The target was cilia/flagella-associated protein 20/WDR90/C3orf67 from Glomeromycetes.

Target sequence, possibly a single domain of the protein: MVIEINSPDIKSTYITCPSQLNRTLGIKLPILVLIVKNVKKYFTFEVQIMDDKNIKRRFRASNFQTSTRVKSYICTMPLRMDEGWNQIQFNLADFTRRAFSTNYVETLRVQIHANCRLRRVYFADRVYAEDELPPEMKLWLPEEKKDEGEQKGQK

Starting minibinder sequence: GEEEEEELKKLIKEVEKALEEAAKKGDPDVFTLLLLLNILKGALSGKSGVKNAEVKFEFKGKSYSLDLAKVKFKKQ

The predicted pose of the binder on its target:
């Protein structure tokens, strides 16, 4: 399954989960994983977490950000993306400790901006190398998409 | 139109069922399905966080295109 989000207005165009502002996810697993295609456009995602001081903190990652900037309630950081499909593993526990000197408790919200192609978004208990994943969870990415075909159906 | 709204409601129910099944077996697609469900419910209620956007996705072998500014539902 691939979800595409297309818009000329990247600042105001995003998917937020949960969609209701008064609700939260409550996900304890500390590793956020995105399988996302680099479409050679600006890409941003944001995750809001709760820490052990009961403070909501946000991480914003963008492929147009050049350096990490930490403020009281938000950490903005660069996102390196190679050509094609990328597996981005975001260790929320590690980033919370490093950015805010506090401990991760849970994820409250995930927000993903246009423009992007998302194959999968999930949470994990640790960072896995690709050869450690069960076969059903392995990153299914064509090495290169040339003349083979395209996104018609699954691979 | 009302026909498009009914098709969207039907699709939402199918995605909800797939989400429940995925959650029972710890399927890695649980959150991706939840994300899709949030998109569809936002489109139905008119309270989408996505303006002037086209969202395309595949579900159970069918391709869909959703114009969130107009709550328009197309099969691709």
């Amino acid at each position: 399954m691939v979800i595409e989000i297309n818009s000329p207005d990247i600042k105001s165009t995003y998917i937020t989960c949960p969609s209701q502002l008064n609700r939260t996810l409550g996900i304890k697993l500390p590793i956020l994983v995105l399988i996302v295609k680099n479409v050679k456009k600006y890409f941003t995602f944001e995750v809001q977490i709760m820490d052990d001081k009961n403070i909501k903190r946000r991480f914003r990652a963008s492929n147009f950000q050049t350096s990490t900037r930490v403020k009281s309630y938000i950490c903005t950081m660069p996102l390196r993306m190679d050509e094609g499909w990328n597996q981005i593993q975001f260790n929320l526990a590690d980033f919370t400790r490093r950015a805010f000197s506090t401990n991760y408790v849970e994820t409250l919200r995930v927000q993903i901006h246009a423009n992007c192609r998302l194959r999968r978004v999930y949470f994990a208990d640790r960072v896995y190398a690709e050869d450690e994943l069960p076969p059903e969870m392995k990153l299914w990415l064509p090495e290169e998409k040339k003349d083979e075909g395209e996104q018609k159906g699954q691979k | 139109g009302e026909e498009e709204e009914e098709e969207l409601k039907k699709l939402i129910k199918e995605v909800e069922k797939a989400l429940e099944e995925a959650a029972k077996k710890g399927d890695p697609d649980v959150f991706t399905l939840l994300l899709l469900l949030n998109i569809l419910k936002g489109a139905l209620s008119g309270k989408s966080g996505v303006k002037n956007a086209e969202v395309k996705f595949e579900f159970k072998g069918k391709s869909y295109s959703l114009d969130l500014a107009k709550v328009k539902f197309k099969k691709q």

All structures and effects on binding described here were computational predictions, not measurements.

The first candidate, L19H/G49S/E54I, was predicted to be a stronger binder than the starting design. In a binder loop, Gly49 had only grazed the target's Ser12 and Tyr14, whereas Ser49 lay against Tyr14 and hydrogen-bonded to its backbone. Position 19 in the first helix had no lasting target contact as either residue, and Ile54 in the first strand kept the main-chain hydrogen bond that Glu54 had made with target Asn6. Elsewhere, binder Leu35 gained contact with target Cys17 and Val121, while binder Thr32 lost its main-chain pairing with Val121. Either the new loop contact or isoleucine's preference for strands could have helped, but this comparison could not separate the substitutions. All three were carried forward as the working design.

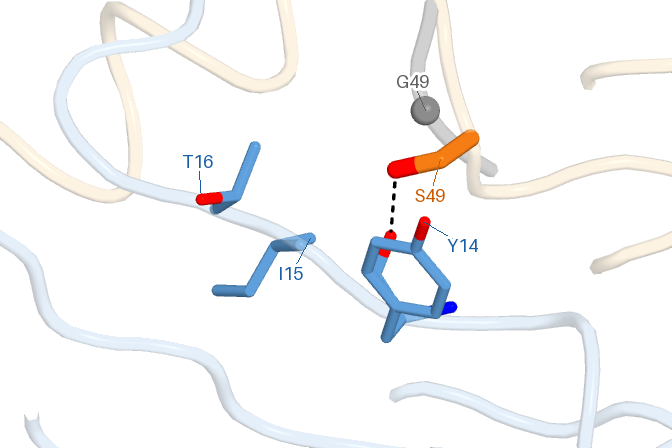
Close-up of G49S near target Tyr14, Ile15 and Thr16, with the old side chain in gray, the new one in orange and target residues in blue. The close-ups each come from a single predicted structure, whose polar contacts are dashed; the text goes by what most predictions agree on, which may be fewer bonds.

When the reversion S49G was modeled, the stability of the complex was essentially unaffected. Glycine gave up the hydrogen bond and the packing at target Tyr14, and only brushed Tyr14 and Thr16. The serine's contacts therefore appeared dispensable, suggesting that the earlier gain owed more to His19, Ile54 or both. The working design kept Ser49.

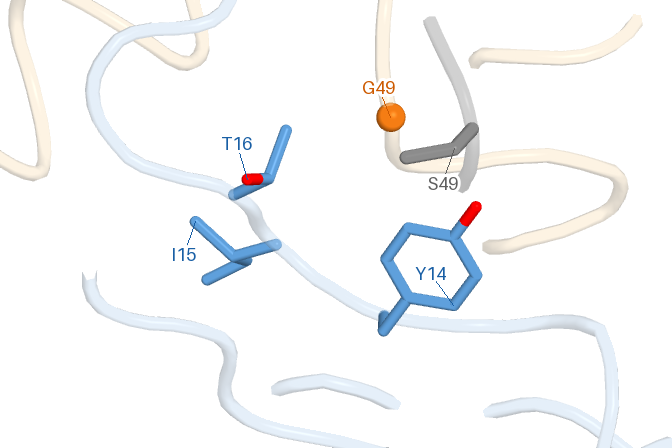
Close-up of S49G beside target Tyr14, Ile15 and Thr16.

Adding L35A/I39K/E58D was expected to make binding far weaker. In the binder's second helix, Leu35 had rested against target Ile15, Cys17 and Val121, and Ile39 against Ile15, while Glu58 in the first strand had only skimmed target Met1 and Val2. The candidate could not be placed reliably on the target, so its contacts were unknown. Shortening one hydrophobic side chain and putting a charge in place of another plausibly spoiled the nonpolar fit around Ile15, although no single substitution could be blamed. The candidate was discarded.

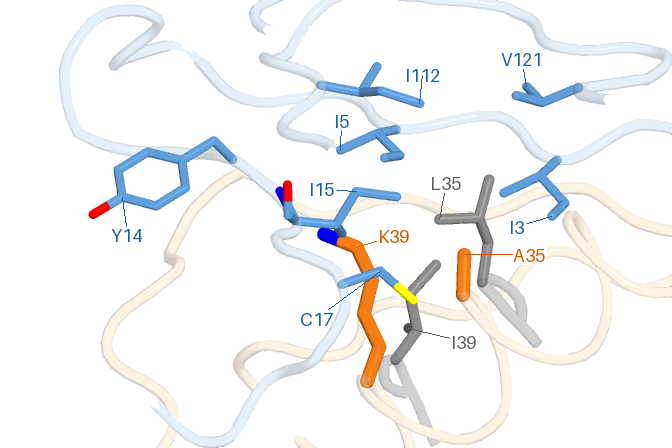
Close-up of L35A/I39K, laid onto the earlier design's pose, with target residues including Ile15, Cys17 and Val121.

In the S65T/V71K candidate, the binder's predicted hold on the target was stronger. Neither position, in the second and third strands respectively, engaged the target consistently before or after. The new contact arose elsewhere, as a main-chain hydrogen bond between binder Glu58 and target Val2 that extended the pairing of the binder's first strand with the target. Threonine generally favors strands, so a better-ordered binder sheet was one possible cause, but any such effect was indirect and could not be assigned to either substitution. Both entered the working design.

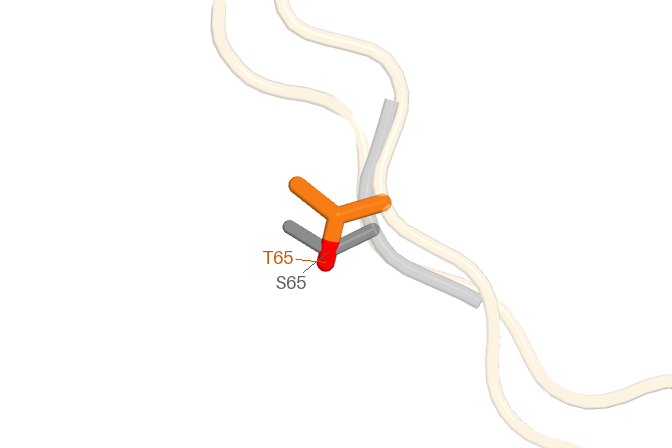
Close-up of S65T, with no target residue near enough to be drawn.

The F31Y/I39N/A53Y candidate was predicted to leave the binder much less able to bind, and it was set aside. Binder Phe31 had occupied a hydrophobic patch formed by target Cys17, Leu25, Ile27, Val110, Val121 and Phe123. Binder Ile39 had covered target Ile15, and the loop residue Ala53 had lain lightly against target Ile5, Asn6, Ser7 and Thr13. No trustworthy bound arrangement emerged for the candidate. A hydroxyl buried in the patch, a polar amide beside Ile15 and a large ring in place of a methyl group were each a possible cause.

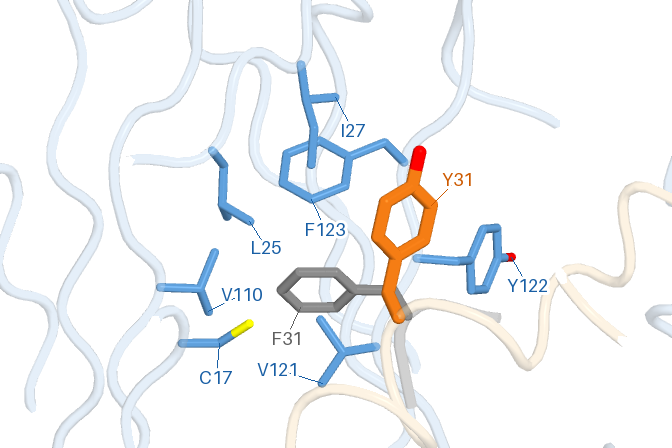
Close-up of F31Y among target residues including Cys17, Leu25, Ile27, Val110, Val121 and Phe123.

As far as computed binding went, L34A was about neutral. Leu34 in the second helix had leaned on target Cys17, and alanine no longer reached it. Meanwhile, binder Thr32 gained contact with target Arg120, and binder Asn38 formed a hydrogen bond to the backbone of target Thr16. The leucine contact was presumably peripheral, or else was offset by these adjustments. The working design retained Leu34.

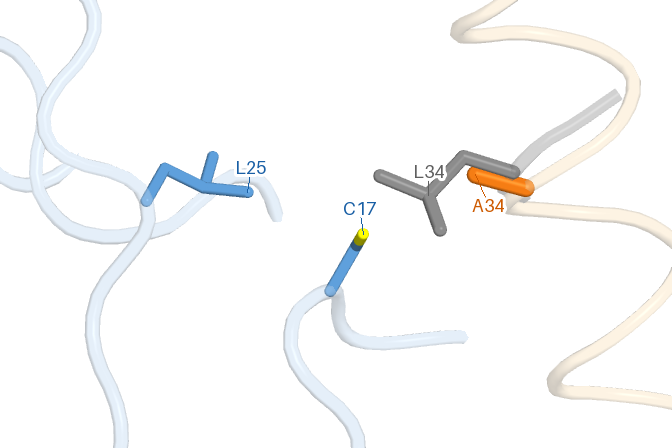
Close-up of L34A with target Cys17 and Leu25.

Swapping in V50M gave a stronger predicted binder. This loop position sat against target Ile15 as both valine and methionine, and the only other change was the loss of a backbone hydrogen bond between binder Asn52 and target Ser7. The longer, more flexible methionine may have fitted the nonpolar surface more closely, but the contacts alone did not explain the gain. Met50 joined the working design.

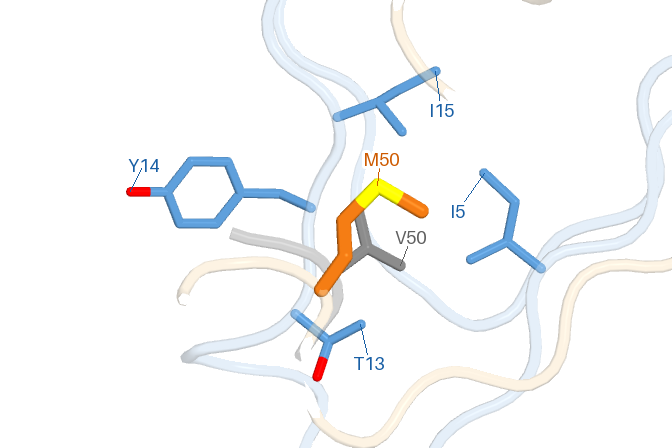
Close-up of V50M with target Ile5, Thr13, Tyr14 and Ile15.

When V55R was modeled, the complex was greatly destabilized. Val55 in the first strand had made only glancing contact with target Ile3, Glu4 and Ile5. Arginine pressed against Ile5, but binder Asn38 lost its contact with target Cys17 and its hydrogen bond to the Ser19 backbone, and binder Ser49 lost its main-chain pairing with target Tyr14. A long, charged side chain probably suited these nonpolar surroundings poorly and displaced neighboring parts of the binder. Val55 was kept.

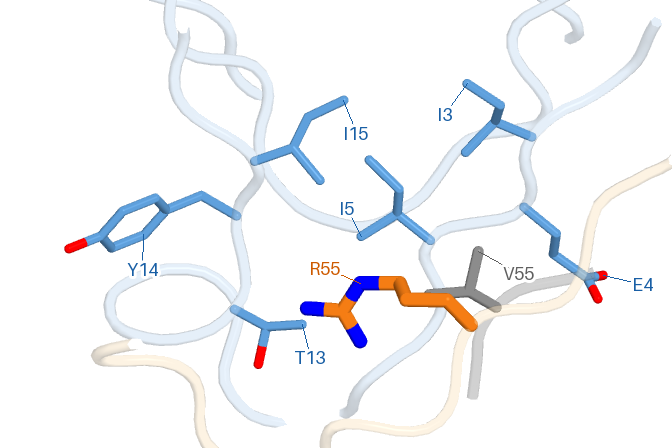
Close-up of V55R with target Ile3, Glu4, Ile5, Thr13, Tyr14 and Ile15.

Adding P28K/K62E was expected to make little difference to binding. In the loop before the second helix, Pro28 had contacted target Met137, and Lys28 lay against target Tyr122 instead. Position 62 in the second strand had no persistent partner in either form. Binder Met50 spread onto target Ile5, Thr13 and Tyr14, whereas binder Leu35 lost target Ile15 and binder Asn38 lost its contacts with target Cys17 and Ser19. These gains and losses may have roughly balanced, and neither substitution was adopted.

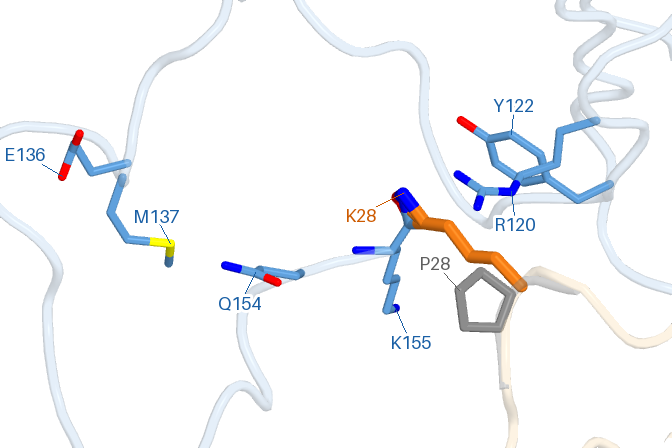
Close-up of P28K with target residues including Arg120, Tyr122, Glu136 and Met137.

In the D29S/I54Q/E58M candidate, the modeled hold on the target was weaker. Asp29, at the start of the second helix, had formed a salt bridge with target Arg120, which the short, neutral serine could not replace. Binder Gln54 and Met58 preserved the main-chain hydrogen bonds to target Asn6 and Val2, as such bonds need no particular side chain. The lost charge pair was the most evident explanation, though the strand substitutions could also have contributed. The working design was left unchanged.

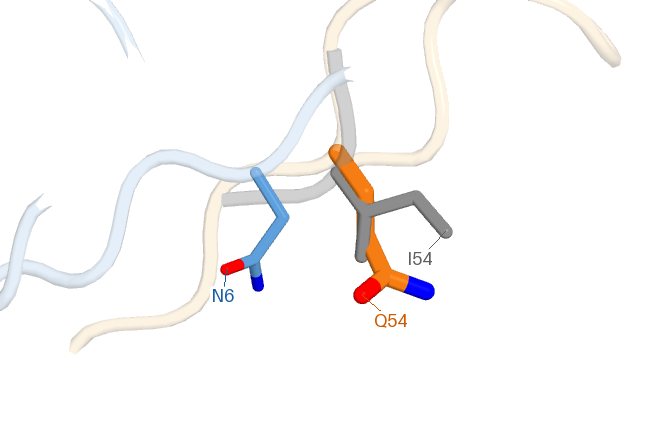
Close-up of I54Q beside target Asn6.

The Q76N candidate was predicted to leave the binder about as able to bind as before. The binder's C-terminal residue had no stable contact with the target as either amide. Binder Leu35 lost its contact with target Ile15 at no apparent cost, and the substitution was not retained.

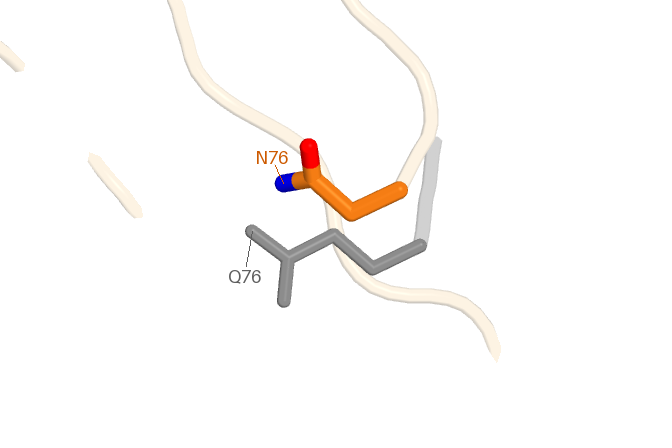
Close-up of Q76N, with no target residue within drawing range.

For predicted binding, E6K was likewise neutral. Neither glutamate nor lysine at this position in the first helix engaged the target, so the charge reversal probably lay too far from the interface to matter. Glu6 stayed in the working design.

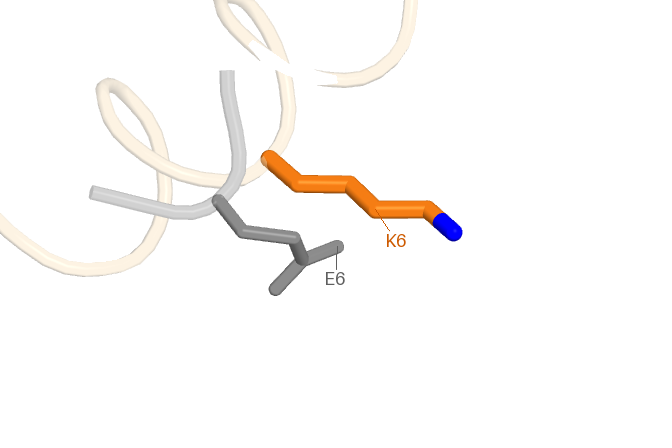
Close-up of E6K, with no target residue close enough to appear.

Swapping in I39L/A53V produced a far weaker binder in the predictions. Binder Leu39 still met target Ile15, and Val53 settled against target Thr13, which alanine had only grazed. Binder Met50 gained contact with target Thr13 and Tyr14, and binder Thr32 with target Arg120, but Ser49 lost its packing and hydrogen bonds with Tyr14. Because the earlier S49G reversion had been tolerated, that loss more likely signaled a shifted loop than caused the decline by itself. Extra bulk at position 53 or altered branching at position 39 could have been responsible, and neither was kept.

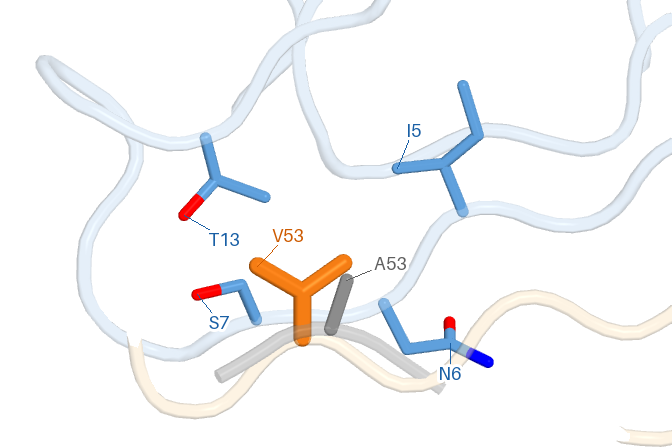
Close-up of A53V with target Ile5, Asn6, Ser7 and Thr13.

When I39V/N52V/I54A was modeled, the complex was severely destabilized. The smaller Val39 remained on target Ile15, and Val52 made a backbone hydrogen bond to target Thr13, where Asn52 had only skirted target Asn6, Ser7 and Pro8. Ala54, however, lost the main-chain pairing with Asn6, and binder Ser49 lost its hydrogen bonds to target Tyr14. New contacts from binder Thr32 to target Arg120 and from Met50 to Tyr14 did not compensate. Alanine's lower strand preference may have frayed the pairing, although the other two substitutions could not be excluded as causes. The candidate was dropped.

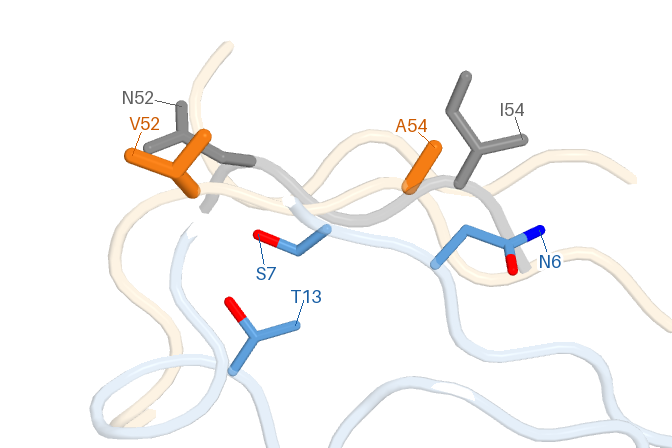
Close-up of N52V/I54A with target Asn6, Ser7 and Thr13.

Adding E2S/Q76N was expected to leave binding much the same. These positions lay at opposite ends of the binder chain, and neither held a target contact before or after. The contact between binder Leu35 and target Ile15 again disappeared without evident penalty. Neither substitution was carried forward.

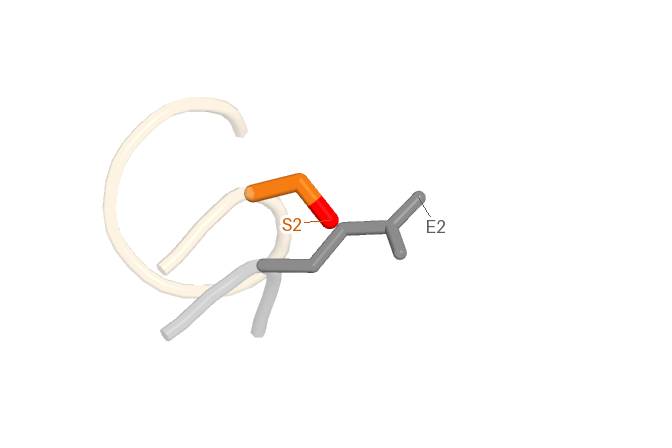
Close-up of E2S, with no target residue near enough to show.

In the V55S/K56H candidate, the binder's computed hold on the target was weaker. Ser55 formed a hydrogen bond to the backbone of target Glu4, which valine had merely brushed, and His56 kept the main-chain pairing of Lys56 with Glu4 while also resting against that residue. Binder Asn38 exchanged its contacts with target Cys17 and Ser19 for a hydrogen bond to the Thr16 backbone, binder Met50 reached target Ile5, and binder Leu35 lost target Ile15. Taken with V55R, the result suggested that position 55 preferred a compact, nonpolar, strand-forming residue, though His56 was never tested alone. The candidate was not adopted.

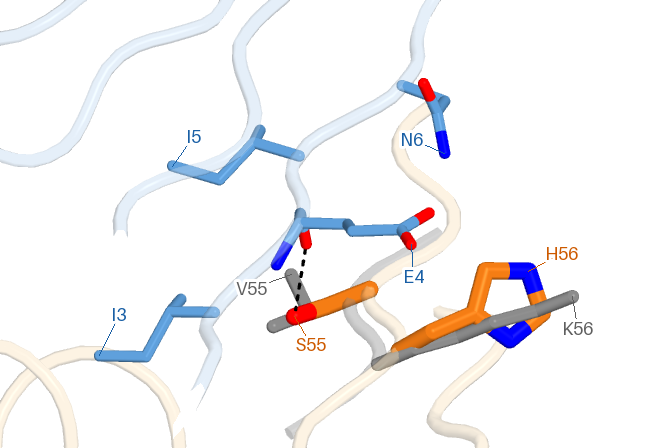
Close-up of V55S/K56H with target Ile3, Glu4, Ile5 and Asn6.

The best design overall carried L19H/G49S/V50M/E54I/S65T/V71K. It was predicted to bind far better than the starting design, and its interface was modeled with confidence.

Final sequence: GEEEEEELKKLIKEVEKAHEEAAKKGDPDVFTLLLLLNILKGALSGKSSMKNAIVKFEFKGKSYTLDLAKKKFKKQ

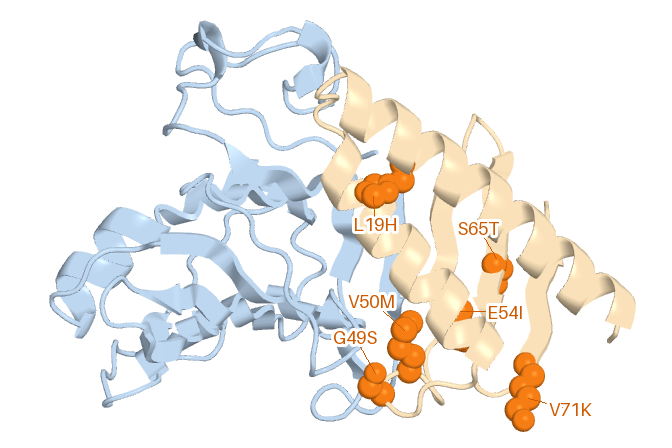
The whole final complex, with the target in pale blue, the binder in pale orange and the side chains that differ from the start as orange spheres.

The predictions favored a binder that combined a hydrophobic helix face with a paired strand. On the helix, Phe31 filled the target's nonpolar patch around Leu25, Ile27, Val121 and Phe123, Leu35 and Ile39 covered target Ile15, and the acidic Asp29 met target Arg120. Every candidate that altered these binder residues fared worse, including those with leucine or valine at position 39, although each carried other substitutions as well. On the strand, binder positions 54, 56 and 58 paired through the main chain with target Asn6, Glu4 and Val2, and the favored design had the β-branched Ile54 and Val55 there. In the preceding loop, methionine at position 50, against target Ile15, was the only substitution to improve predicted binding on its own.

The predictions argued against arginine at binder position 55 and, less directly, against a polar residue there, polar groups on the helix's hydrophobic face, loss of the charge at position 29, anything larger than alanine at position 53, and alanine at position 54. Binder positions 2, 6, 28, 34, 49, 62 and 76 tolerated the substitutions tried. Overall, the models favored preserving the nonpolar fit and the strand pairing over adding isolated hydrogen bonds.